# A nanobody against a cupin domain from Nitrososphaerota

The starting design was a nanobody resting on three parts of its target, a cupin type-1 domain-containing protein from Nitrososphaerota. All structures and binding outcomes here are predictions from modeled complexes, not measurements.

Target: MDFLDNLKKTNILSSPVKKVKKNYFTGPIKIQEISTITRPNEHDMYHVKFLKSSRTKLHYHSGAQLLIVTKGTGSLILYKKKDHTASKFQIKITKTINLKNGDVSYIPAKTLHTHGAVKNEKIFSHIAINFYPNKNNAVKTVWFESDLKSNLFHKIS

Starting nanobody: QVQLQESGGGLVQPGGSLRLSCAASGFTSSNGVMGWFRQAPGKEREFVAASLLVVVLANYADSVKGRFTISTDNAKNTVYLQMNSLNSGDTAVYYCAASNPEDSILSDPSSYQYWGQGTQVTVSS

The predicted pose of the binder on its target:
Amino acid sequence: MDFLDNLKKTNILSSPVKKVKKNYFTGPIKIQEISTITRPNEHDMYHVKFLKSSRTKLHYHSGAQLLIVTKGTGSLILYKKKDHTASKFQIKITKTINLKNGDVSYIPAKTLHTHGAVKNEKIFSHIAINFYPNKNNAVKTVWFESDLKSNLFHKIS
Amino acid sequence: QVQLQESGGGLVQPGGSLRLSCAASGFTSSNGVMGWFRQAPGKEREFVAASLLVVVLANYADSVKGRFTISTDNAKNTVYLQMNSLNSGDTAVYYCAASNPEDSILSDPSSYQYWGQGTQVTVSS
């Protein structure tokens, strides 16, 4: 079989919509699958739309991530853990980065962040490219939310 | 020069509601976090709520979650605190605070550079 026989394409505007776990986001979003169709060995790729000022909750990826803004205005906020137990922690904001149409942002592996639409933005969208941390390991994403009782963050189970 | 002016305090019965406002001058909304703290007589100032101004991202003290809502109006450089289901434990002077967001912990008063003079909230039957 010729390797070129496996070349596939898709369109970021019409690619299939992925089922979304709502507890990772602050409001409605749509995620379109790209890399499940093009099937690269090196990354996962999505087209993500944040609706009604929605954002991600706090998270990090095991590999690096590129965000490529395709519409609207958003922000990327970087954090570090404030020293606590392994399972619960406070966060400190370390950087705030405005994102506009056409912007590209690189997020290093294992960097705590949130991103999404700015207030009153109806649609903010971007391509996400999540690089594998090495050839044989898929990207892992770890999600957090604040404890209602203590203002400490913990993993979403 | 940054100045913060609170308004909207007063006397209210238990179970009632109040809306506090804080107008900022000299402080741009794109640079900021704004928050609310409160202090009862003989007690230390405690965190109530805070938000970044440019995104929908809010943090609340446990004692007010579900009852209080922070919001912002960037066109007016104003932050609001909607306080519902008030009880006697909410009686305090409420202070508005503001800072740049970098190197800050939203619930930590030491992260805030600018403070208002306060507005009294009294919950009594």

Residues are numbered sequentially along each chain, not by an antibody scheme. CDR3 ran beside the target strand around I93, CDR2 lay against the target loop at V118 and K119, and framework residues reached the target loop at L148 and S150.

## CDR2 and CDR3 at the target's loop and strand

V55L/E102T was predicted to bind far worse than the starting design. V55 in CDR2 had rested against target R55 and V118, and E102 in CDR3 against target K95. The variant had no reliable placement, so neither the bulkier leucine nor the lost charge could be singled out.

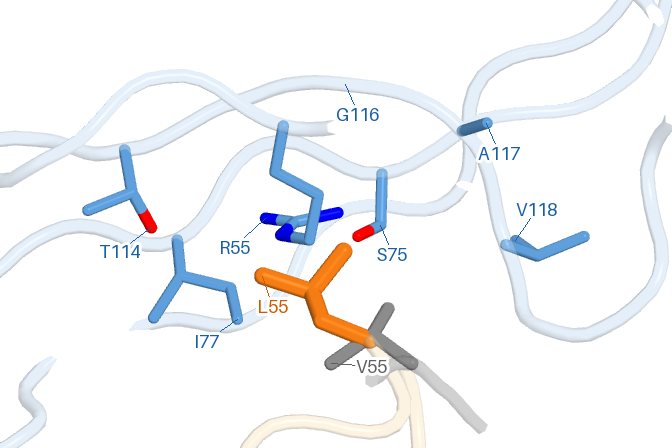
V55L on the earlier pose near target R55 and V118, with the old side chain gray, the new one orange and target residues blue. These views use one predicted model apiece and draw its polar contacts as dashes; the discussion ignores those that don't recur across predictions.

With V55D/D103L, predicted affinity decreased sharply, and the complex could not be modeled with confidence. The pair put a charge at a nonpolar CDR2 contact and removed the CDR3 carboxylate that formed a salt bridge with target K92. Either could have been costly.

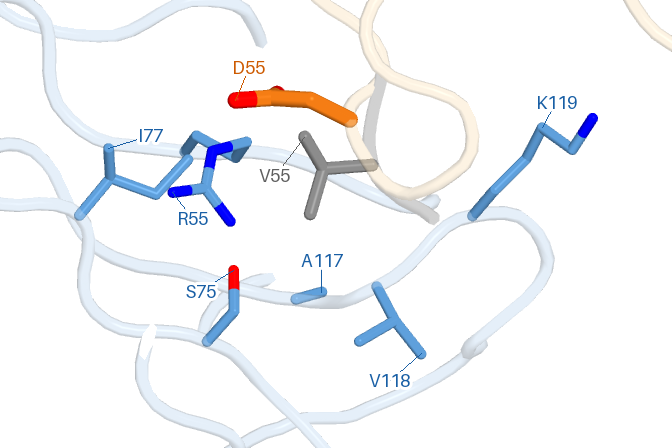
V55D on the earlier pose, near target R55, V118 and K119.

L53I/E102K was far inferior by the score and left the pose uncertain. L53 in CDR2 had only grazed target K119. Lysine at 102 brought a positive charge toward target K95, so repulsion was a plausible but unconfirmed cause.

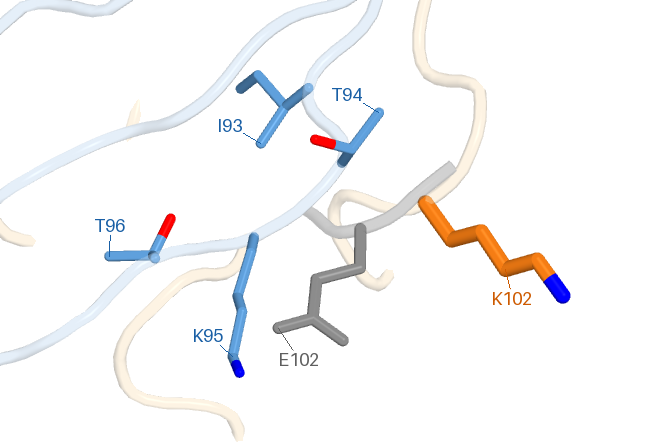
E102K beside target I93, T94, K95 and T96.

V54N, in CDR2, was predicted to bind far better and became the running best. Like valine, asparagine lay against target V118 and shared a backbone hydrogen bond with target K119. Elsewhere, binder E102 traded its contact with target K95 for a hydrogen bond to target T96. A polar side chain may suit this loop, but the contacts did little to explain so large a gain.

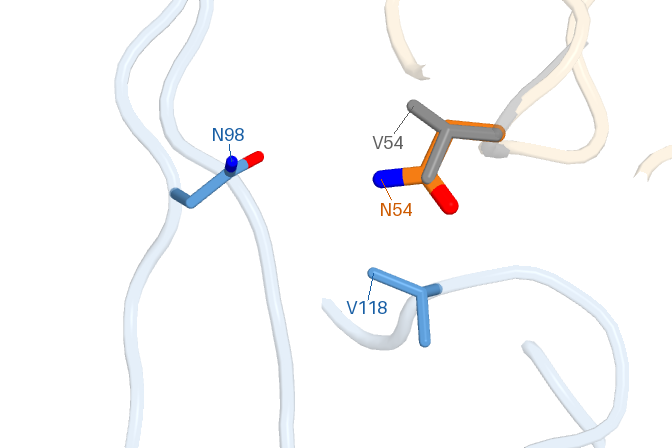
V54N beside target N98 and V118.

## CDR3 along the target strand

P101T/D103L scored far below the running best, with no dependable pose. P101 had covered target I93 and T96, while D103 bonded to target I93 through its backbone. Losing proline's rigidity or aspartate's charge may have unsettled the loop.

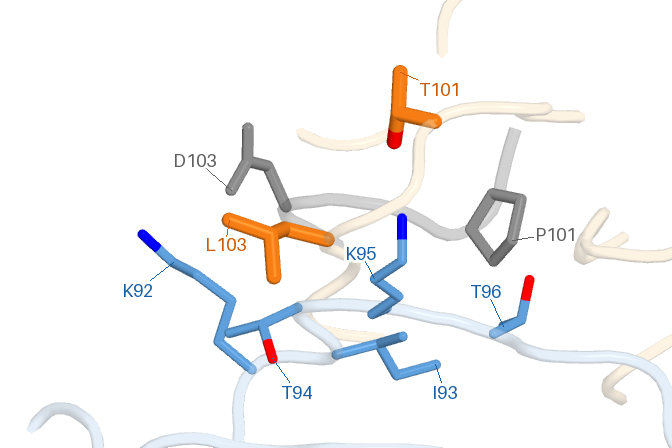
P101T/D103L on the earlier pose, along target K92 to T96.

Predicted affinity also fell steeply with E102T/D103T, which gave no trustworthy complex. E102 had hydrogen-bonded to target T96, and D103 to the backbone of target I93. Threonine can make such bonds, so the loss of negative charge beside target K92 and K95 was a possible explanation.

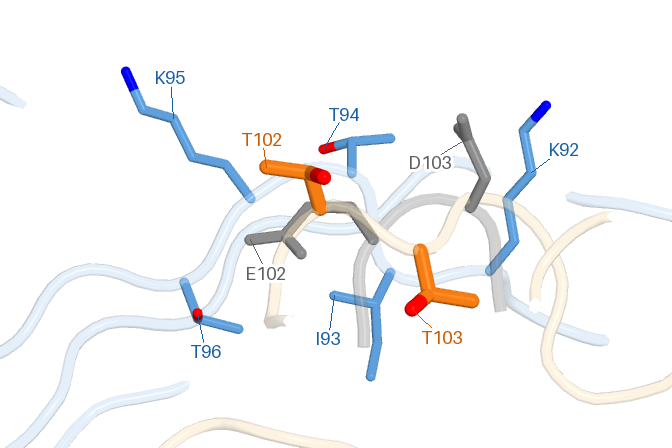
E102T/D103T beside target K92, I93, K95 and T96.

S104V/S107G was far superior by the score and was carried forward. V104 kept serine's backbone bond to target I93. S107 had only brushed target Q90 and N151, whereas G107 hydrogen-bonded to that glutamine through its backbone. Binder N59 and Y60 also gained contacts around target K149, although P101 left target I93 and E102 lost its bond to target T96. Valine favors extended backbones and glycine permits tight turns, so either might have improved the fit.

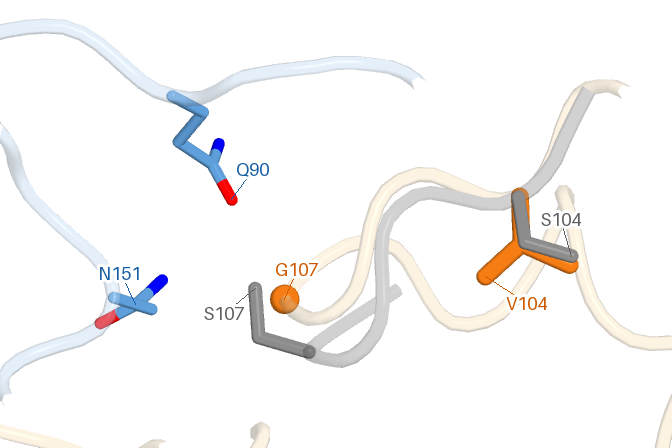
S104V/S107G, with target Q90 and N151.

L106I was predicted to bind worse than this new running best. Leucine had lightly touched target I91, and isoleucine added only glancing contacts with target I93 and N151. The cost seemed to arise elsewhere: binder N59 lost its hydrogen bonds to the backbone of target K149 and S150, and binder D62 came near the like charge of target D147.

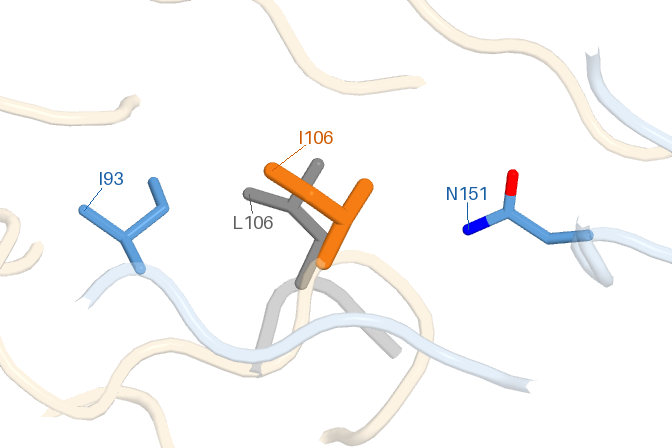
L106I near target I93 and N151.

L106D/G107Y brought a large decrease in predicted affinity and no credible pose. Aspartate placed a charge near the nonpolar target I91, and tyrosine put a large ring where glycine had approached target Q90. Both were plausible liabilities.

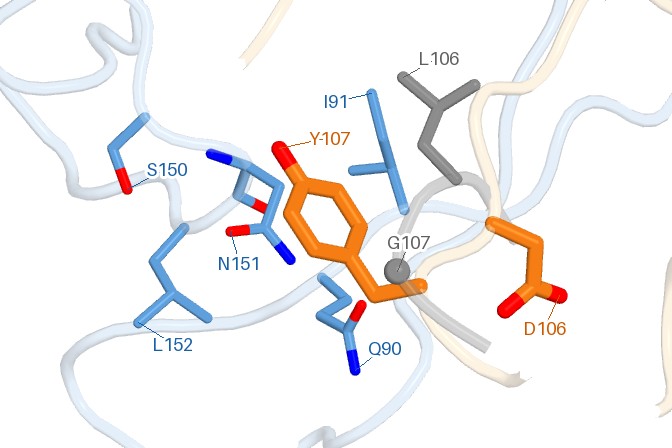
L106D/G107Y on the earlier pose, near target Q90, I91 and N151.

## The target loop at K149 and the neighboring strand

N59L/L106I was predicted to bind better and became the running best. In CDR2, N59 had hydrogen-bonded to the backbone of target K149 and S150, whereas leucine lay against target N151 and F153. In CDR3, I106 now packed against target I91 and paired with its backbone. Binder D103 regained its salt bridge with target K92, and binder L52 formed a backbone hydrogen bond to target K119. Since L106I alone had scored worse, N59L made the difference in this background, perhaps because a nonpolar contact with the aromatic ring suited the way I106 sat.

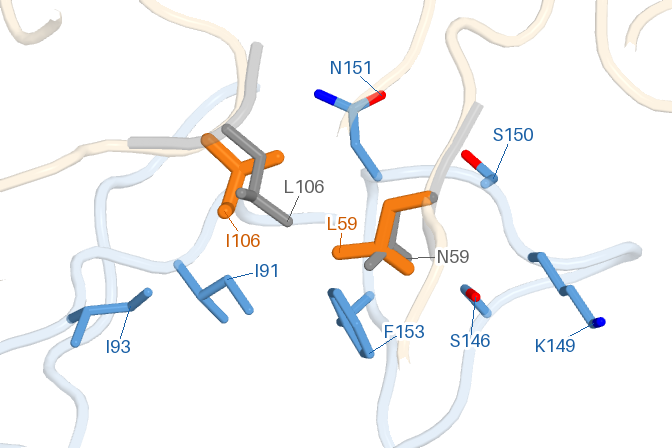
N59L/L106I among target I91, I93, N151 and F153.

N31A/L59M was inferior by the score. In CDR1, N31 had lain against target T96 and hydrogen-bonded to target N98, while alanine scarcely reached the threonine. M59 kept leucine's partners, target N151 and F153, but binder L52 and I106 lost their backbone bonds and N54 left target V118. The missing amide or methionine's flexibility may have loosened the interface.

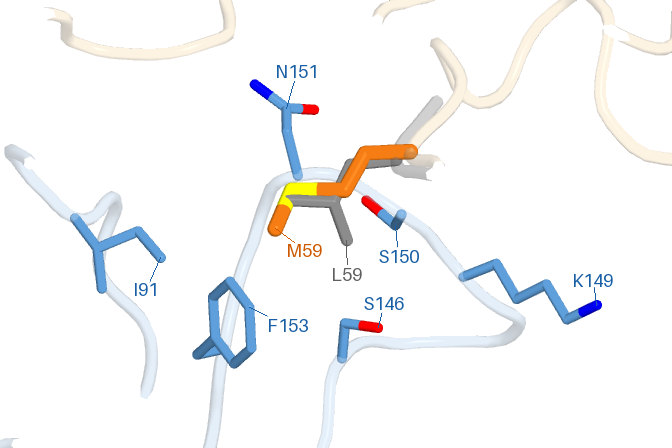
L59M near target N151 and F153.

With E102Y/I105S, both in CDR3, the design was predicted to bind far worse. Position 102 made only faint contacts before and after. I105, however, had spanned target K82, Q90 and K92, and serine reached only K82. Binder G107 also lost its bond to target Q90, and P101 its contact with target T96. Lost packing at 105 was a reasonable suspect, though the charge removed at 102 may have mattered too.

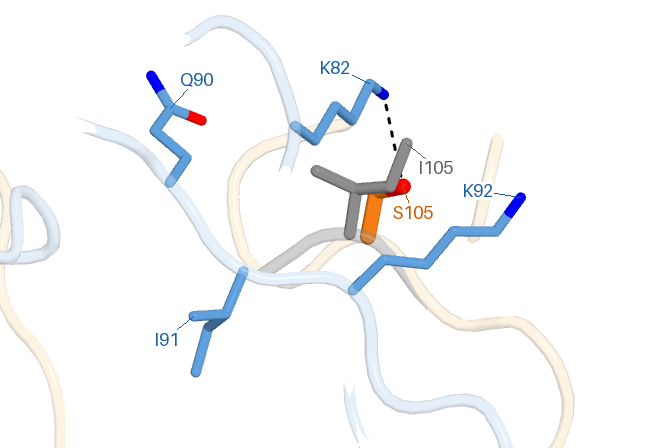
I105S beside target K82, Q90 and K92.

V104I left predicted affinity about the same and was not kept. Isoleucine preserved the CDR3 backbone bond to target I93 and added packing against it. The position apparently accepted either beta-branched side chain, with no benefit from the extra carbon.

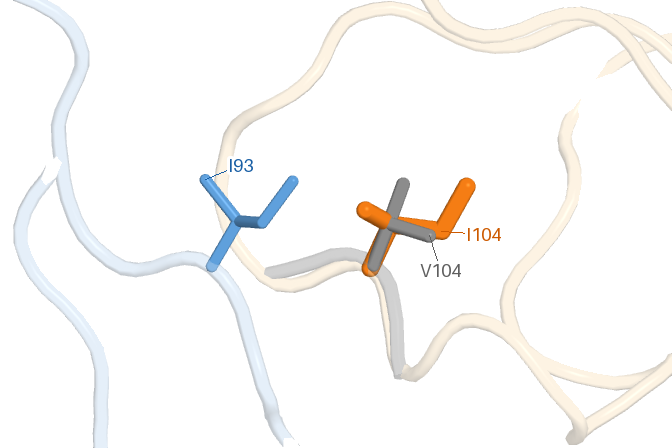
V104I beside target I93.

## CDR2 at the target's V118 and K119

L53I scored level with the running best and was not retained. Leucine had barely met target K119, while I53 made a backbone hydrogen bond to it. The tolerance of this replacement suggested that E102K had been the costlier half of the earlier L53I/E102K, although the background differed.

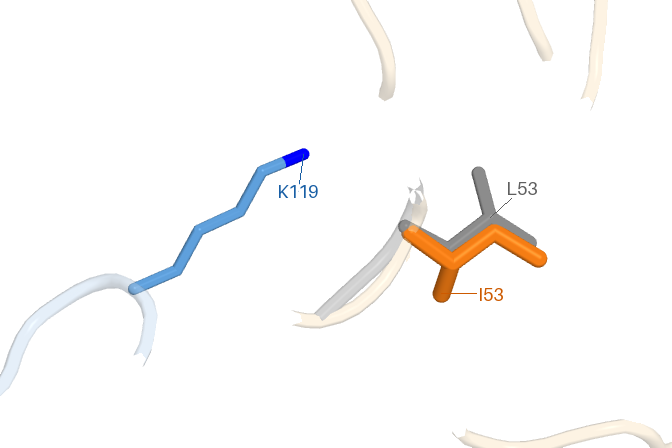
L53I beside target K119.

N54M/A58V was also predicted to bind about as well, leaving the running best unchanged. M54 kept the contacts with target V118 and K119 and extended to target N98. V58 packed against target K149, which alanine had only skimmed. Binder N31 meanwhile shifted its hydrogen bond from target N98 to T96. As methionine was tolerated here, the earlier V54N gain may have owed more to removing valine's branch near the backbone than to polarity.

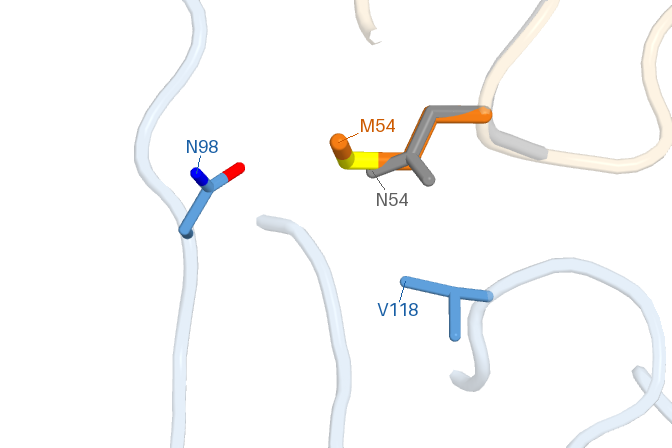
N54M near target N98 and V118.

## CDR3 at the target's I91 and K92

D103W caused a large fall in predicted affinity, and no convincing complex emerged. Aspartate had packed against target K92, formed a salt bridge with it and paired its backbone with target I93. Tryptophan removed the charge and added much bulk. Together with the leucine and threonine variants, this single replacement suggested that a small acidic residue suited the site.

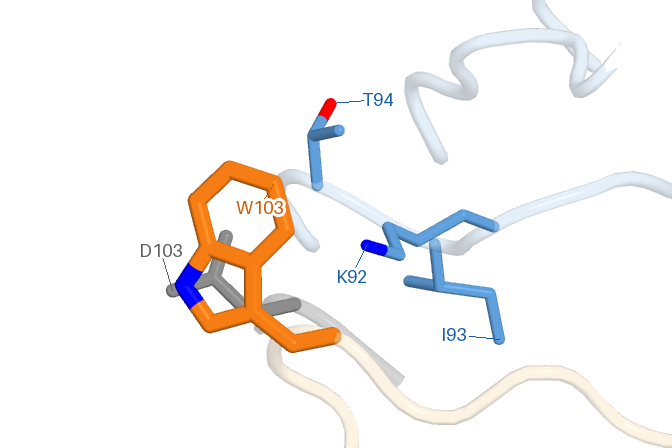
D103W beside target K92, I93 and T94.

S30N/I106D was far inferior by the score, with an undetermined pose. S30 in CDR1 had no stable contact, whereas I106 had packed against and hydrogen-bonded with target I91. As in L106D/G107Y, a charge beside that isoleucine was a likely cause, though it was never tested alone.

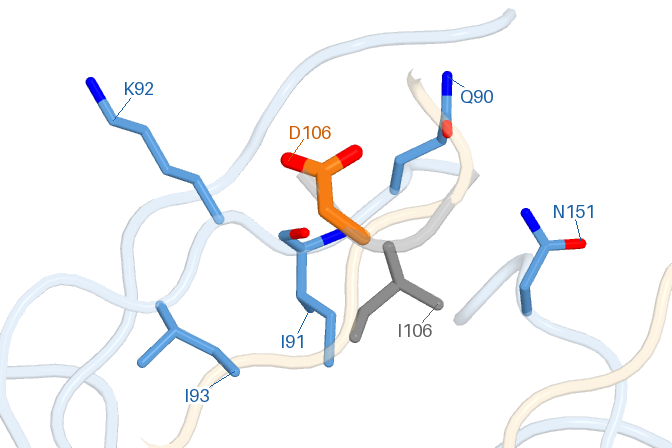
I106D on the earlier pose, near target I91, I93 and N151.

## The interface as a whole

The best design carried V54N/N59L/S104V/L106I/S107G. It was predicted to bind far better than the start, and its interface was modeled with confidence.

Final nanobody: QVQLQESGGGLVQPGGSLRLSCAASGFTSSNGVMGWFRQAPGKEREFVAASLLNVVLALYADSVKGRFTISTDNAKNTVYLQMNSLNSGDTAVYYCAASNPEDVIIGDPSSYQYWGQGTQVTVSS

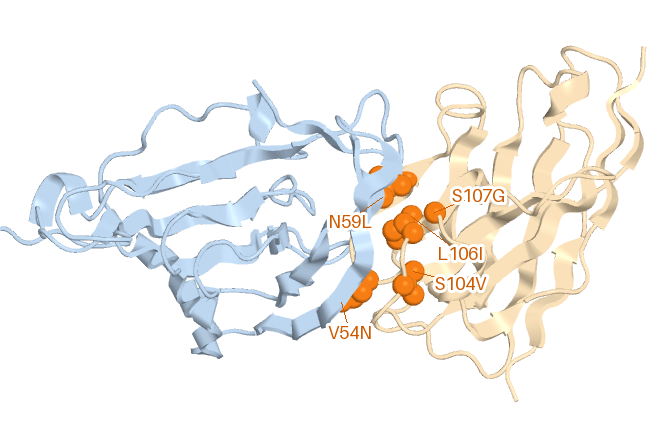
The final complex, with the target pale blue, the binder pale orange and side chains that differ from the start as orange spheres.

The predictions favored a CDR3 that followed the target strand from Q90 to I93, with backbone hydrogen bonds from binder positions 103, 104, 106 and 107. The preferred side chains were aspartate at 103 for target K92, valine or isoleucine at 104, isoleucine at 105 across target K82, Q90 and K92, and glycine at 107. Isoleucine at 106, against target I91, was favored when paired with leucine at 59, against target N151 and F153.

In CDR2, the predictions favored asparagine over valine at 54, beside target V118 and K119, and tolerated methionine there alongside V58. Binder N31 supported the interface at target T96 and N98, while framework Y60, D62 and K65 held the target loop from D147 to N151.

The clearest thing to avoid was replacing D103. Aspartate at 106, serine at 105 and changes to V55, P101 or E102 also accompanied large predicted losses, though only in paired replacements. Extra packing at 54, 58 or 104 brought no predicted gain.